# Side-chain replacements in an antibody Fv against NusA

The target was the probable transcription termination protein NusA from Halococcus morrhuae.

Target sequence: MRVTLSDTALRHIALFEDVTGASAVDCLVDDDRVCFLVATGEMSDAIGPDGTTVEQVEERLDKRVSLVENADTAELFVANALAPAVVHNVTISENASTVAYAEVDRADTGVAIGRDGETIETARRLAERQFDIDDIELA

Starting Fv: VH: EVQLVQSGAEVKKPGSSVKVSCKASGYTFSRYNIGWVRQAPGQGLEWMGYIIPILGRTTYAQKFQGRVTITADESTTTAYMELSGLTSDDTAVYYCAREYDGSGFDYWGQGTTVTVSS VL: EIVLTQSPDFQSVTPKEKVTITCRASQYIGVYLHWYQQKPDQPPKLLIKYADSSISGVPSRFSGSGSGTDFTLTINGLEAEDAGTYYCQQISETPYTFGPGTKVDIK

Co-folded model of the target and the binder:
Amino acid sequence: MRVTLSDTALRHIALFEDVTGASAVDCLVDDDRVCFLVATGEMSDAIGPDGTTVEQVEERLDKRVSLVENADTAELFVANALAPAVVHNVTISENASTVAYAEVDRADTGVAIGRDGETIETARRLAERQFDIDDIELA
Amino acid sequence: EVQLVQSGAEVKKPGSSVKVSCKASGYTFSRYNIGWVRQAPGQGLEWMGYIIPILGRTTYAQKFQGRVTITADESTTTAYMELSGLTSDDTAVYYCAREYDGSGFDYWGQGTTVTVSS
Amino acid sequence: EIVLTQSPDFQSVTPKEKVTITCRASQYIGVYLHWYQQKPDQPPKLLIKYADSSISGVPSRFSGSGSGTDFTLTINGLEAEDAGTYYCQQISETPYTFGPGTKVDIK
């Protein structure tokens, strides 16, 4: 694991794992929200029936919570970070900088950006932390 | 079946060091953190620091920074706490305890009495 | 460093009665507070985690409540075996300080 976790992130991960039974491999902490990078295959445990488990995490943290499923490849990771937007393809370009070009369904461009750009910015932060990707561009 | 068994009582002179061991059994050692808490006679509990074995990371209370060293040996499932520059203020019972990333100290060692006297 | 205070310092309580112990933090700690019981000459025992979450093997008469800065441990129907000292601990930021303790005796 190349990612450095703050003490705050570790405590949030511990609470998340206690409530959900799912594992988190990264955690982004902001003033009003927290994003967990959930271990591959454990999203259903994290969300729970009708979203009730992740809602418990939100109540305990007193913050909005978002979840991203981890992946072994940069391309799948970027697609997961933009979920639930439909991503048709991801191409990684490595020139002066490393940029992921995500081909998102036209109907889902707004979903991929998210409210106030939160989804795309979260995706960029996680992709940089996990894969050294400098930016994500929607195509 | 989870057990933490600590080394025996020690009497130390001022200025010396003490190293307390904490042998863990009954669980996967690397899955849990080991914390160290001390209690002076008639006093409350004082958190000293902990080690996260899977990350190889230690964190110490500022009061002990520079004097305390916490280590863990996976092959023997044993944690150690070494405190240097002892004074009479360091006379206490020293506990090791395990936790899963801040979920609380659910199992404790029996305690090791360290007496610092001239 | 986060300072915890506890109230009262000491209680002498008749068996079967309700015990209430409070813990206050010097700053917001959310639900990052644990409660411990310590009997004489024994290590502490975890009673409640994350302010109000139960621990397997702890009698149901023990309950916790609160969030933010104010927390309460309640023993609903005190038993003789519950005599001891009760500590809160915050785990919001290092050092993970303990409260000064509340001693509970049987009257």
């Amino acid at each position: 694991m190349r990612v450095t976790l703050s003490d705050t992130a570790l405590r949030h991960i511990a609470l998340f794992e206690d409530v959900t039974g799912a594992s988190a491999v990264d955690c982004l902490v902001d003033d009003d929200r927290v994003c967990f990078l959930v271990a591959t295959g454990e999203m259903s445990d994290a969300i729970g029936p009708d979203g009730t488990t992740v809602e418990q995490v939100e109540e305990r943290l007193d913050k909005r919570v978002s979840l991203v499923e981890n992946a072994d490849t940069a391309e799948l990771f970027v697609a997961n970070a933009l979920a639930p937007a439909v991503v048709h393809n991801v191409t990684i370009s490595e020139n002066a900088s490393t940029v992921a070009y995500a081909e998102v369904d036209r109907a889902d461009t707004g979903v991929a950006i998210g409210r106030d750009g939160e989804t795309i910015e979260t995706a960029r932060r996680l992709a940089e932390r996990q894969f050294d990707i400098d930016d994500i561009e929607l195509a | 079946e989870v057990q933490l068994v600590q080394s025996g009582a020690e009497v130390k002179k001022p200025g010396s060091s003490v190293k307390v061991s904490c042998k863990a059994s009954g669980y996967t050692f690397s899955r849990y953190n080991i914390g160290w808490v001390r209690q002076a006679p008639g006093q409350g509990l004082e958190w000293m620091g902990y080690i996260i074995p899977i990350l190889g990371r230690t964190t110490y209370a500022q009061k002990f920074q520079g004097r305390v060293t916490i280590t863990a040996d996976e092959s023997t499932t044993t944690a150690y706490m070494e405190l240097s520059g002892l004074t009479s203020d360091d006379t206490a019972v020293y506990y090791c305890a395990r936790e899963y990333d801040g979920s609380g100290f659910d199992y404790w060692g029996q305690g090791t009495t360290v007496t610092v006297s001239s | 460093e986060i300072v915890l205070t506890q109230s009262p310092d000491f209680q002498s309580v008749t068996p079967k009665e309700k015990v209430t112990i409070t813990c206050r933090a010097s700053q917001y700690i959310g639900v990052y507070l644990h409660w411990y019981q310590q009997k004489p000459d024994q290590p502490p025992k975890l009673l409640i985690k994350y302010a109000d979450s139960s621990i397997s093997g702890v009698p149901s008469r023990f309950s916790g409540s609160g969030s933010g800065t104010d927390f309460t441990l309640t023993i609903n129907g005190l038993e003789a075996e519950d005599a001891g000292t009760y500590y809160c601990q915050q785990i919001s930021e290092t050092p993970y300080t303990f409260g000064p303790g509340t001693k509970v005796d049987i009257k």

All structures and binding effects here were computed, not measured.

## Light CDR3 and target Arg11

The first step changed light Ser92 to Gln (numbering runs sequentially along each chain). The serine only grazed target Arg11. Introducing Gln sharply lowered predicted affinity, and the starting design remained the parent sequence. The variant could not be placed reliably on the target, so there were no contacts to explain the loss.

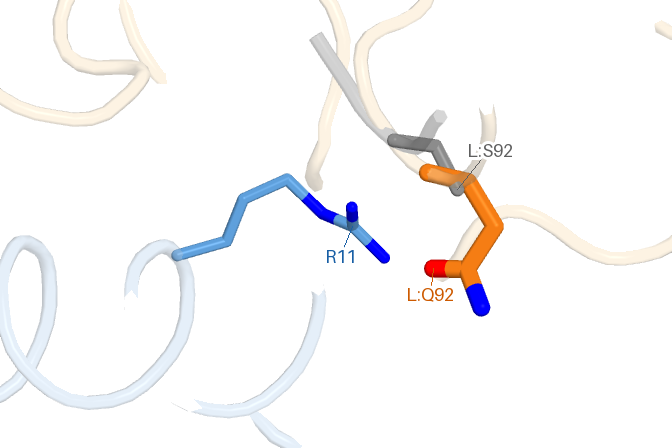
Light Ser92 to Gln beside target Arg11, with the old side chain in gray, the new one in orange and the target in blue. These views use one predicted model apiece and draw its polar contacts as dashes; the text follows the consensus of the predictions, so the two can differ.

Next came light Ile91 to Asn, replacing a side chain that packed against target Arg11. Put simply, this Fv was predicted to stick about as tightly as before, and it was not kept. Asn91 made a backbone hydrogen bond to Arg11, and heavy Tyr100 gained packing against target Ala14. However, light Tyr96 lost its hold on Arg11 and light Tyr32 left target Leu15, so gains and losses may have cancelled.

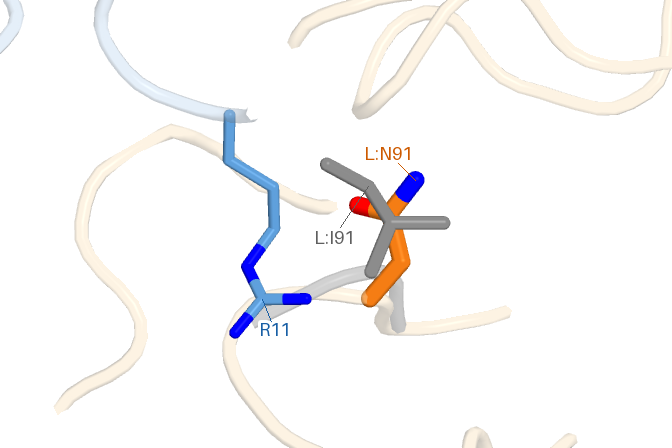
Light Ile91 to Asn, shown with target Arg11.

Light Ile91 to Ser replaced the same isoleucine lying against target Arg11. On evaluation, this variant was predicted to bind far more strongly, and it became the parent sequence. As with Asn, the backbone bond to Arg11 and the heavy Tyr100 contact appeared while the light Tyr96 contacts vanished. This time light Tyr32 stayed on target Leu15, and light Val31 joined it. The smaller serine probably allowed the hydrogen bond without disturbing nearby packing.

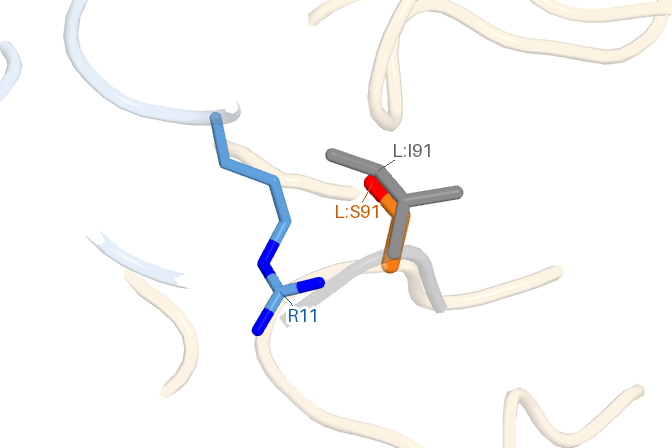
Light Ile91 to Ser, shown with target Arg11.

## Light CDR2 and the target helices

The next replacement was light Tyr50 to Ile. The tyrosine rested on target Leu15 and Asp18 and made a backbone hydrogen bond to target Arg60. Computed affinity was far lower than for the parent sequence, so Tyr stayed. No dependable binding arrangement emerged, but a branched aliphatic side chain plausibly could not cover the surface that the flat ring had spanned.

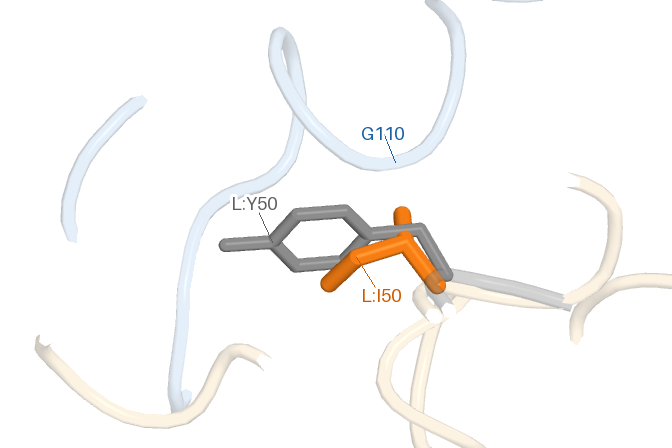
Light Tyr50 to Ile, with the parent Fv overlaid on the variant's pose and target Gly110 drawn.

## The heavy loops along target Asp7, Leu10 and Arg11

One step combined heavy Asp101 to Met in CDR3 with light Val31 to Glu in CDR1. The aspartate had touched target Leu10, and the valine target Leu15 and Arg60. In the model, the variant looked like neither a better nor a worse binder, and it was set aside.

Met101 spread across target Asp7, Leu10 and Arg11, while Glu31 formed a salt bridge with Arg60 but gave up Leu15. Heavy Tyr50 and Thr59 gained hydrogen bonds to Arg11 and Asp7 respectively, and light Tyr28 packed against target Asp62. The added contacts brought no net benefit, perhaps because one replacement offset the other.

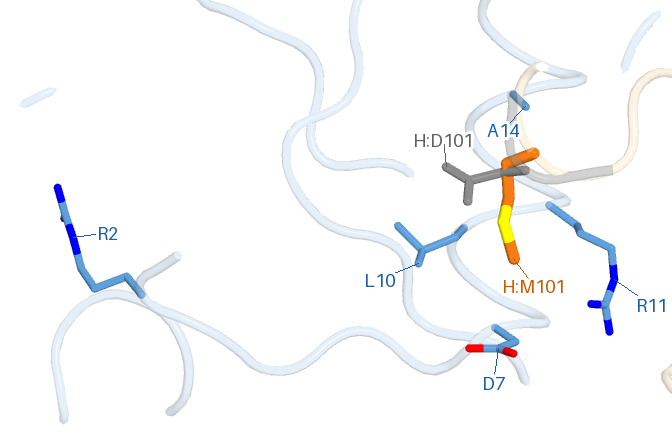
Heavy Asp101 to Met among target Arg2, Asp7, Leu10, Arg11 and Ala14.

Another step paired heavy Asp101 to Ile with light Tyr28 to Gln in CDR1. The aspartate lay against target Leu10, and the tyrosine hydrogen-bonded to target Asp62. For this variant, predicted affinity rose, and both replacements entered the parent sequence.

Ile101 covered target Asp7, Leu10 and Arg11, the hydrogen bonds from heavy Tyr50 and Thr59 appeared again, and Gln28 hardly reached Asp62. A nonpolar side chain likely suited Leu10 and removed a negative charge near Asp7, although this step could not divide the credit between the two changes.

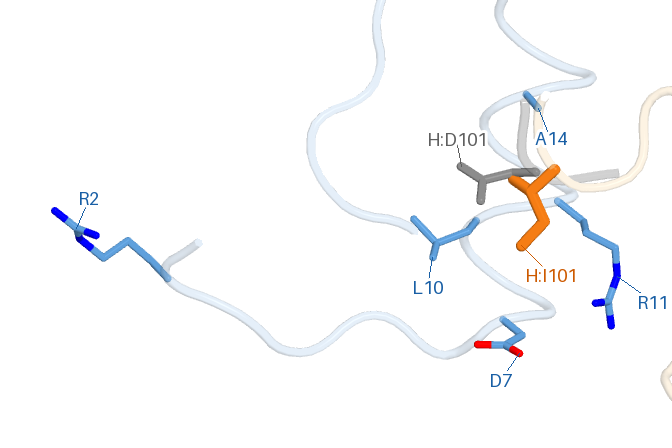
Heavy Asp101 to Ile among target Arg2, Asp7, Leu10, Arg11 and Ala14.

Heavy Ile101 to Phe then put a ring where the isoleucine met target Asp7, Leu10 and Arg11. Introducing Phe left predicted affinity about the same, and Ile was retained. The ring touched only Leu10, while light Tyr96 returned to Arg11. A bulky group against the leucine was apparently enough.

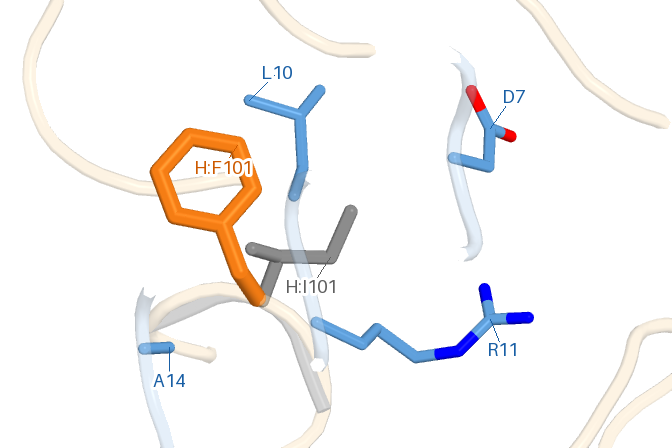
Heavy Ile101 to Phe, with target Asp7, Leu10, Arg11 and Ala14.

In CDR2, heavy Tyr50 to Thr replaced a residue that packed against target Asp7 and hydrogen-bonded to both it and target Arg11. Put simply, the Fv was expected to stick far less tightly, and the replacement was dropped.

Threonine made no lasting contact, presumably because it was too short. Heavy Arg57 lost its bond to the target Leu5 backbone, heavy Thr59 its bond to Asp7, and light Tyr32 its packing against target Leu15. New contacts from heavy Ile54 to target Arg2 and heavy Leu55 to target Leu10 did not compensate.

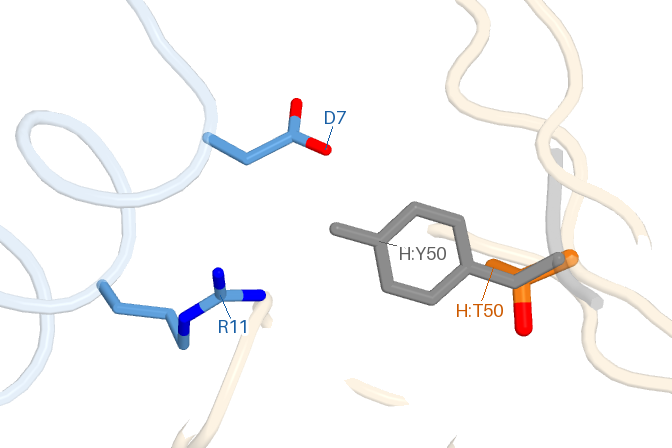
Heavy Tyr50 to Thr, with target Asp7 and Arg11.

Heavy Ile101 to Val trimmed one carbon from the side chain covering target Asp7, Leu10 and Arg11. When evaluated, it was predicted to bind more weakly than the parent sequence, which stayed unchanged. Valine touched target Leu10, Arg11 and Ala14, and light Tyr96 regained Arg11. Losing Asp7 could not alone explain the result, since Phe had lost it too. Valine may simply have buried too little surface.

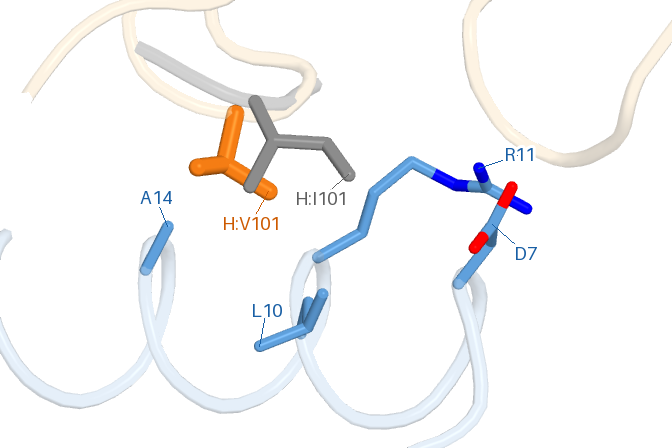
Heavy Ile101 to Val, with target Asp7, Leu10, Arg11 and Ala14.

A combined step made three replacements: heavy Ile101 to Asp, light Val31 to Ala and light Tyr50 to Glu. The isoleucine had covered target Asp7, Leu10 and Arg11. The valine had packed against target Leu15 and Arg60, the tyrosine against target Leu15 and Asp18, and both had backbone bonds to Arg60.

Modelled affinity came out far below that of the parent sequence, and none of the three was kept. The complex had no trustworthy geometry. Lost packing and new carboxylates near target Asp7 and Asp18 were plausible causes, but no single replacement could be blamed.

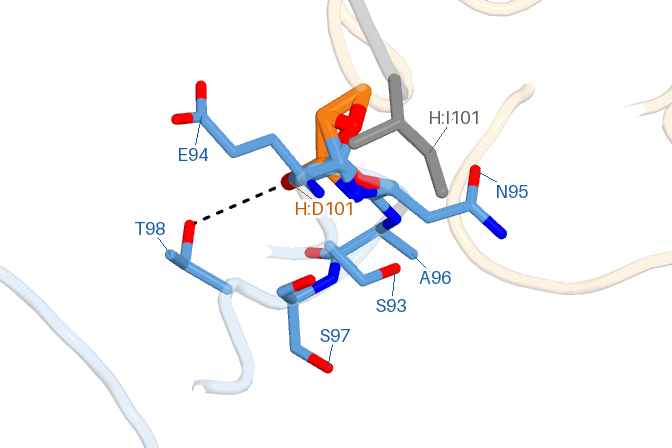
Heavy Ile101 to Asp, with the parent Fv overlaid on the variant's pose and target Ser93 through Thr98 drawn.

Heavy Ile101 to Tyr again altered the contact with target Asp7, Leu10 and Arg11. The variant looked about equal to the parent sequence in predicted binding, so Ile remained. Like Phe, Tyr touched only Leu10, and light Tyr96 packed against Arg11. The extra hydroxyl seemed to add little.

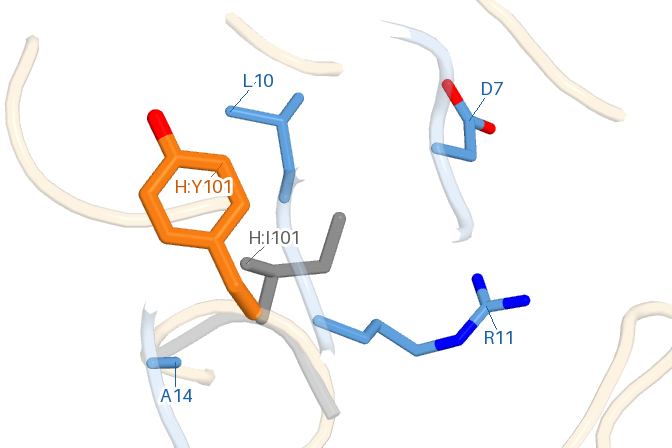
Heavy Ile101 to Tyr, with target Asp7, Leu10, Arg11 and Ala14.

## The light loops around target Asp18, Arg60 and Asp62

The next step spanned all three light loops, with Val31 to Ser, Ser53 to Gln and Ser92 to Tyr. Val31 had packed against target Leu15 and Arg60 and shared a backbone-to-backbone bond with the latter. Ser53 only brushed Arg60, and Ser92 by now had a backbone bond to target Arg11. For this variant, computed affinity rose, and it became the parent sequence.

Ser31 kept both Arg60 contacts but left Leu15, Gln53 hydrogen-bonded to target Asp18, and Tyr92 preserved the backbone bond. Light Tyr96 also settled against Arg11. Glutamine's longer reach may have helped, though none of these replacements was tested alone.

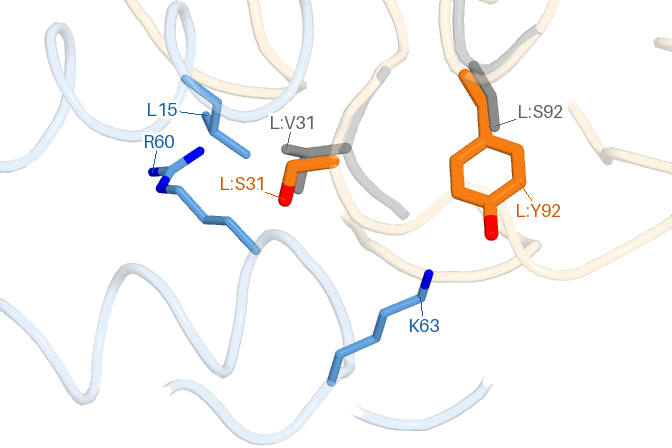
Light Val31 to Ser and light Ser92 to Tyr, with target Leu15, Arg60 and Lys63.

Light Gln28 to Tyr restored the starting residue where glutamine made only glancing contact with target Asp62. Introducing Tyr lowered predicted affinity, so Gln stayed. The ring packed against Asp62, but light Tyr96 lost target Arg11, suggesting that a contact at the rim came at the expense of the center. This also hinted that Gln28 had contributed when it arrived with heavy Ile101.

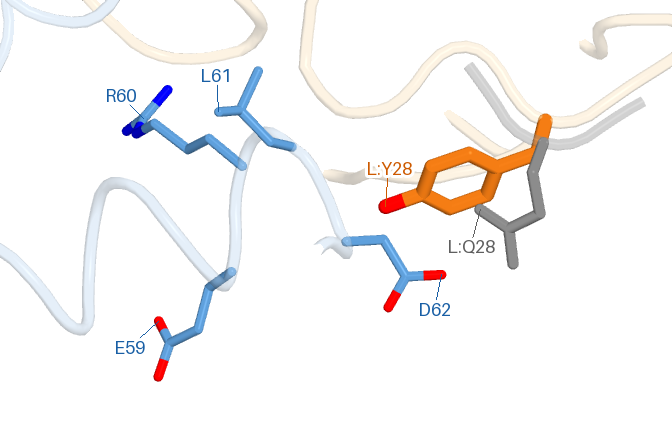
Light Gln28 to Tyr, with target Glu59, Arg60, Leu61 and Asp62.

Light Gln53 to Trp was paired with light Glu93 to Gln in CDR3. Gln53 had hydrogen-bonded to target Asp18, while Glu93 scarcely met target Arg11. Put simply, the pair was predicted to make the Fv stick less tightly, and neither was kept.

Trp53 lay across target Asp18, Val19 and Arg60 without the hydrogen bond, and Gln93 remained marginal. Heavy Tyr100 lost its bond to target Glu17, and light Tyr96 left Arg11. The bulky indole may have shifted the Fv, but removing a negative charge near Arg11 could also have mattered.

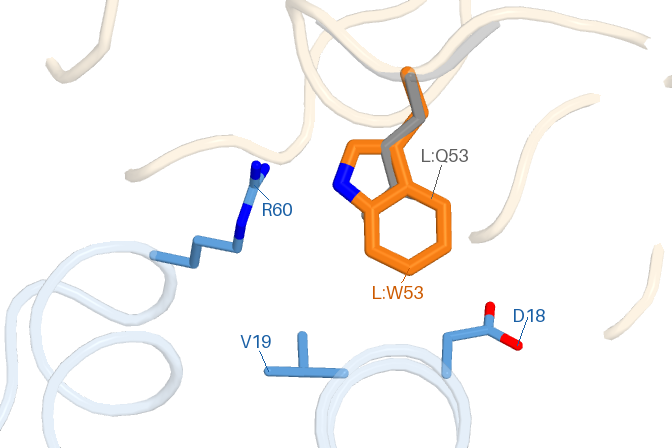
Light Gln53 to Trp, with target Asp18, Val19 and Arg60.

## The whole interface

The best design carried heavy Ile101 and light Gln28, Ser31, Gln53, Ser91 and Tyr92. It was predicted to bind far better than the start, with a confidently modelled interface.

Final Fv: VH: EVQLVQSGAEVKKPGSSVKVSCKASGYTFSRYNIGWVRQAPGQGLEWMGYIIPILGRTTYAQKFQGRVTITADESTTTAYMELSGLTSDDTAVYYCAREYIGSGFDYWGQGTTVTVSS VL: EIVLTQSPDFQSVTPKEKVTITCRASQQIGSYLHWYQQKPDQPPKLLIKYADQSISGVPSRFSGSGSGTDFTLTINGLEAEDAGTYYCQQSYETPYTFGPGTKVDIK

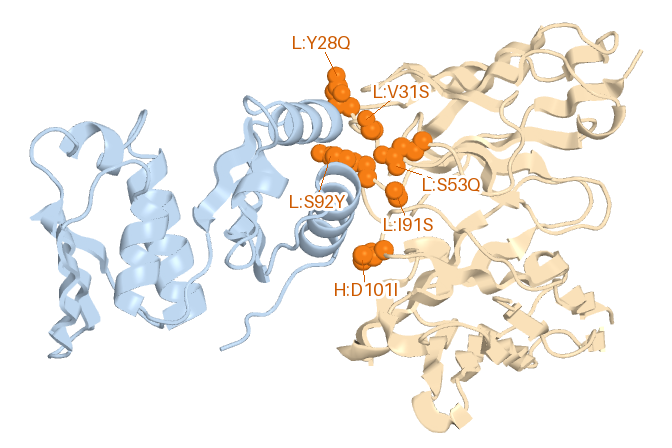
The final complex, with the target in pale blue, the Fv in pale orange and side chains that differ from the start as orange spheres.

The predictions favored tyrosine at position 50 of both chains. Heavy Tyr50 held target Asp7 together with heavy Arg57 and Thr59, while light Tyr50 covered target Leu15 and Asp18. Heavy Tyr100 and light Tyr32 also lined that helix, and light Lys49 and Asp52 formed salt bridges with target Asp18 and Arg60, although these four were never varied.

Near target Arg11, the models preferred a small serine at light 91. Against target Leu10, they favored a sizeable, largely nonpolar side chain at heavy 101, with Ile, Phe and Tyr about equal. At the rim, Gln outperformed Tyr at light 28, while light Ser31, Gln53 and Tyr92 were supported only as a set.

The predictions argued against shrinking either Tyr50 or heavy Ile101, and against Gln at light 92 in the starting context. Less directly, they disfavored acidic residues facing target Asp7 and Asp18, and Trp at light 53. Extra packing at the edge was no advantage when central contacts loosened with it.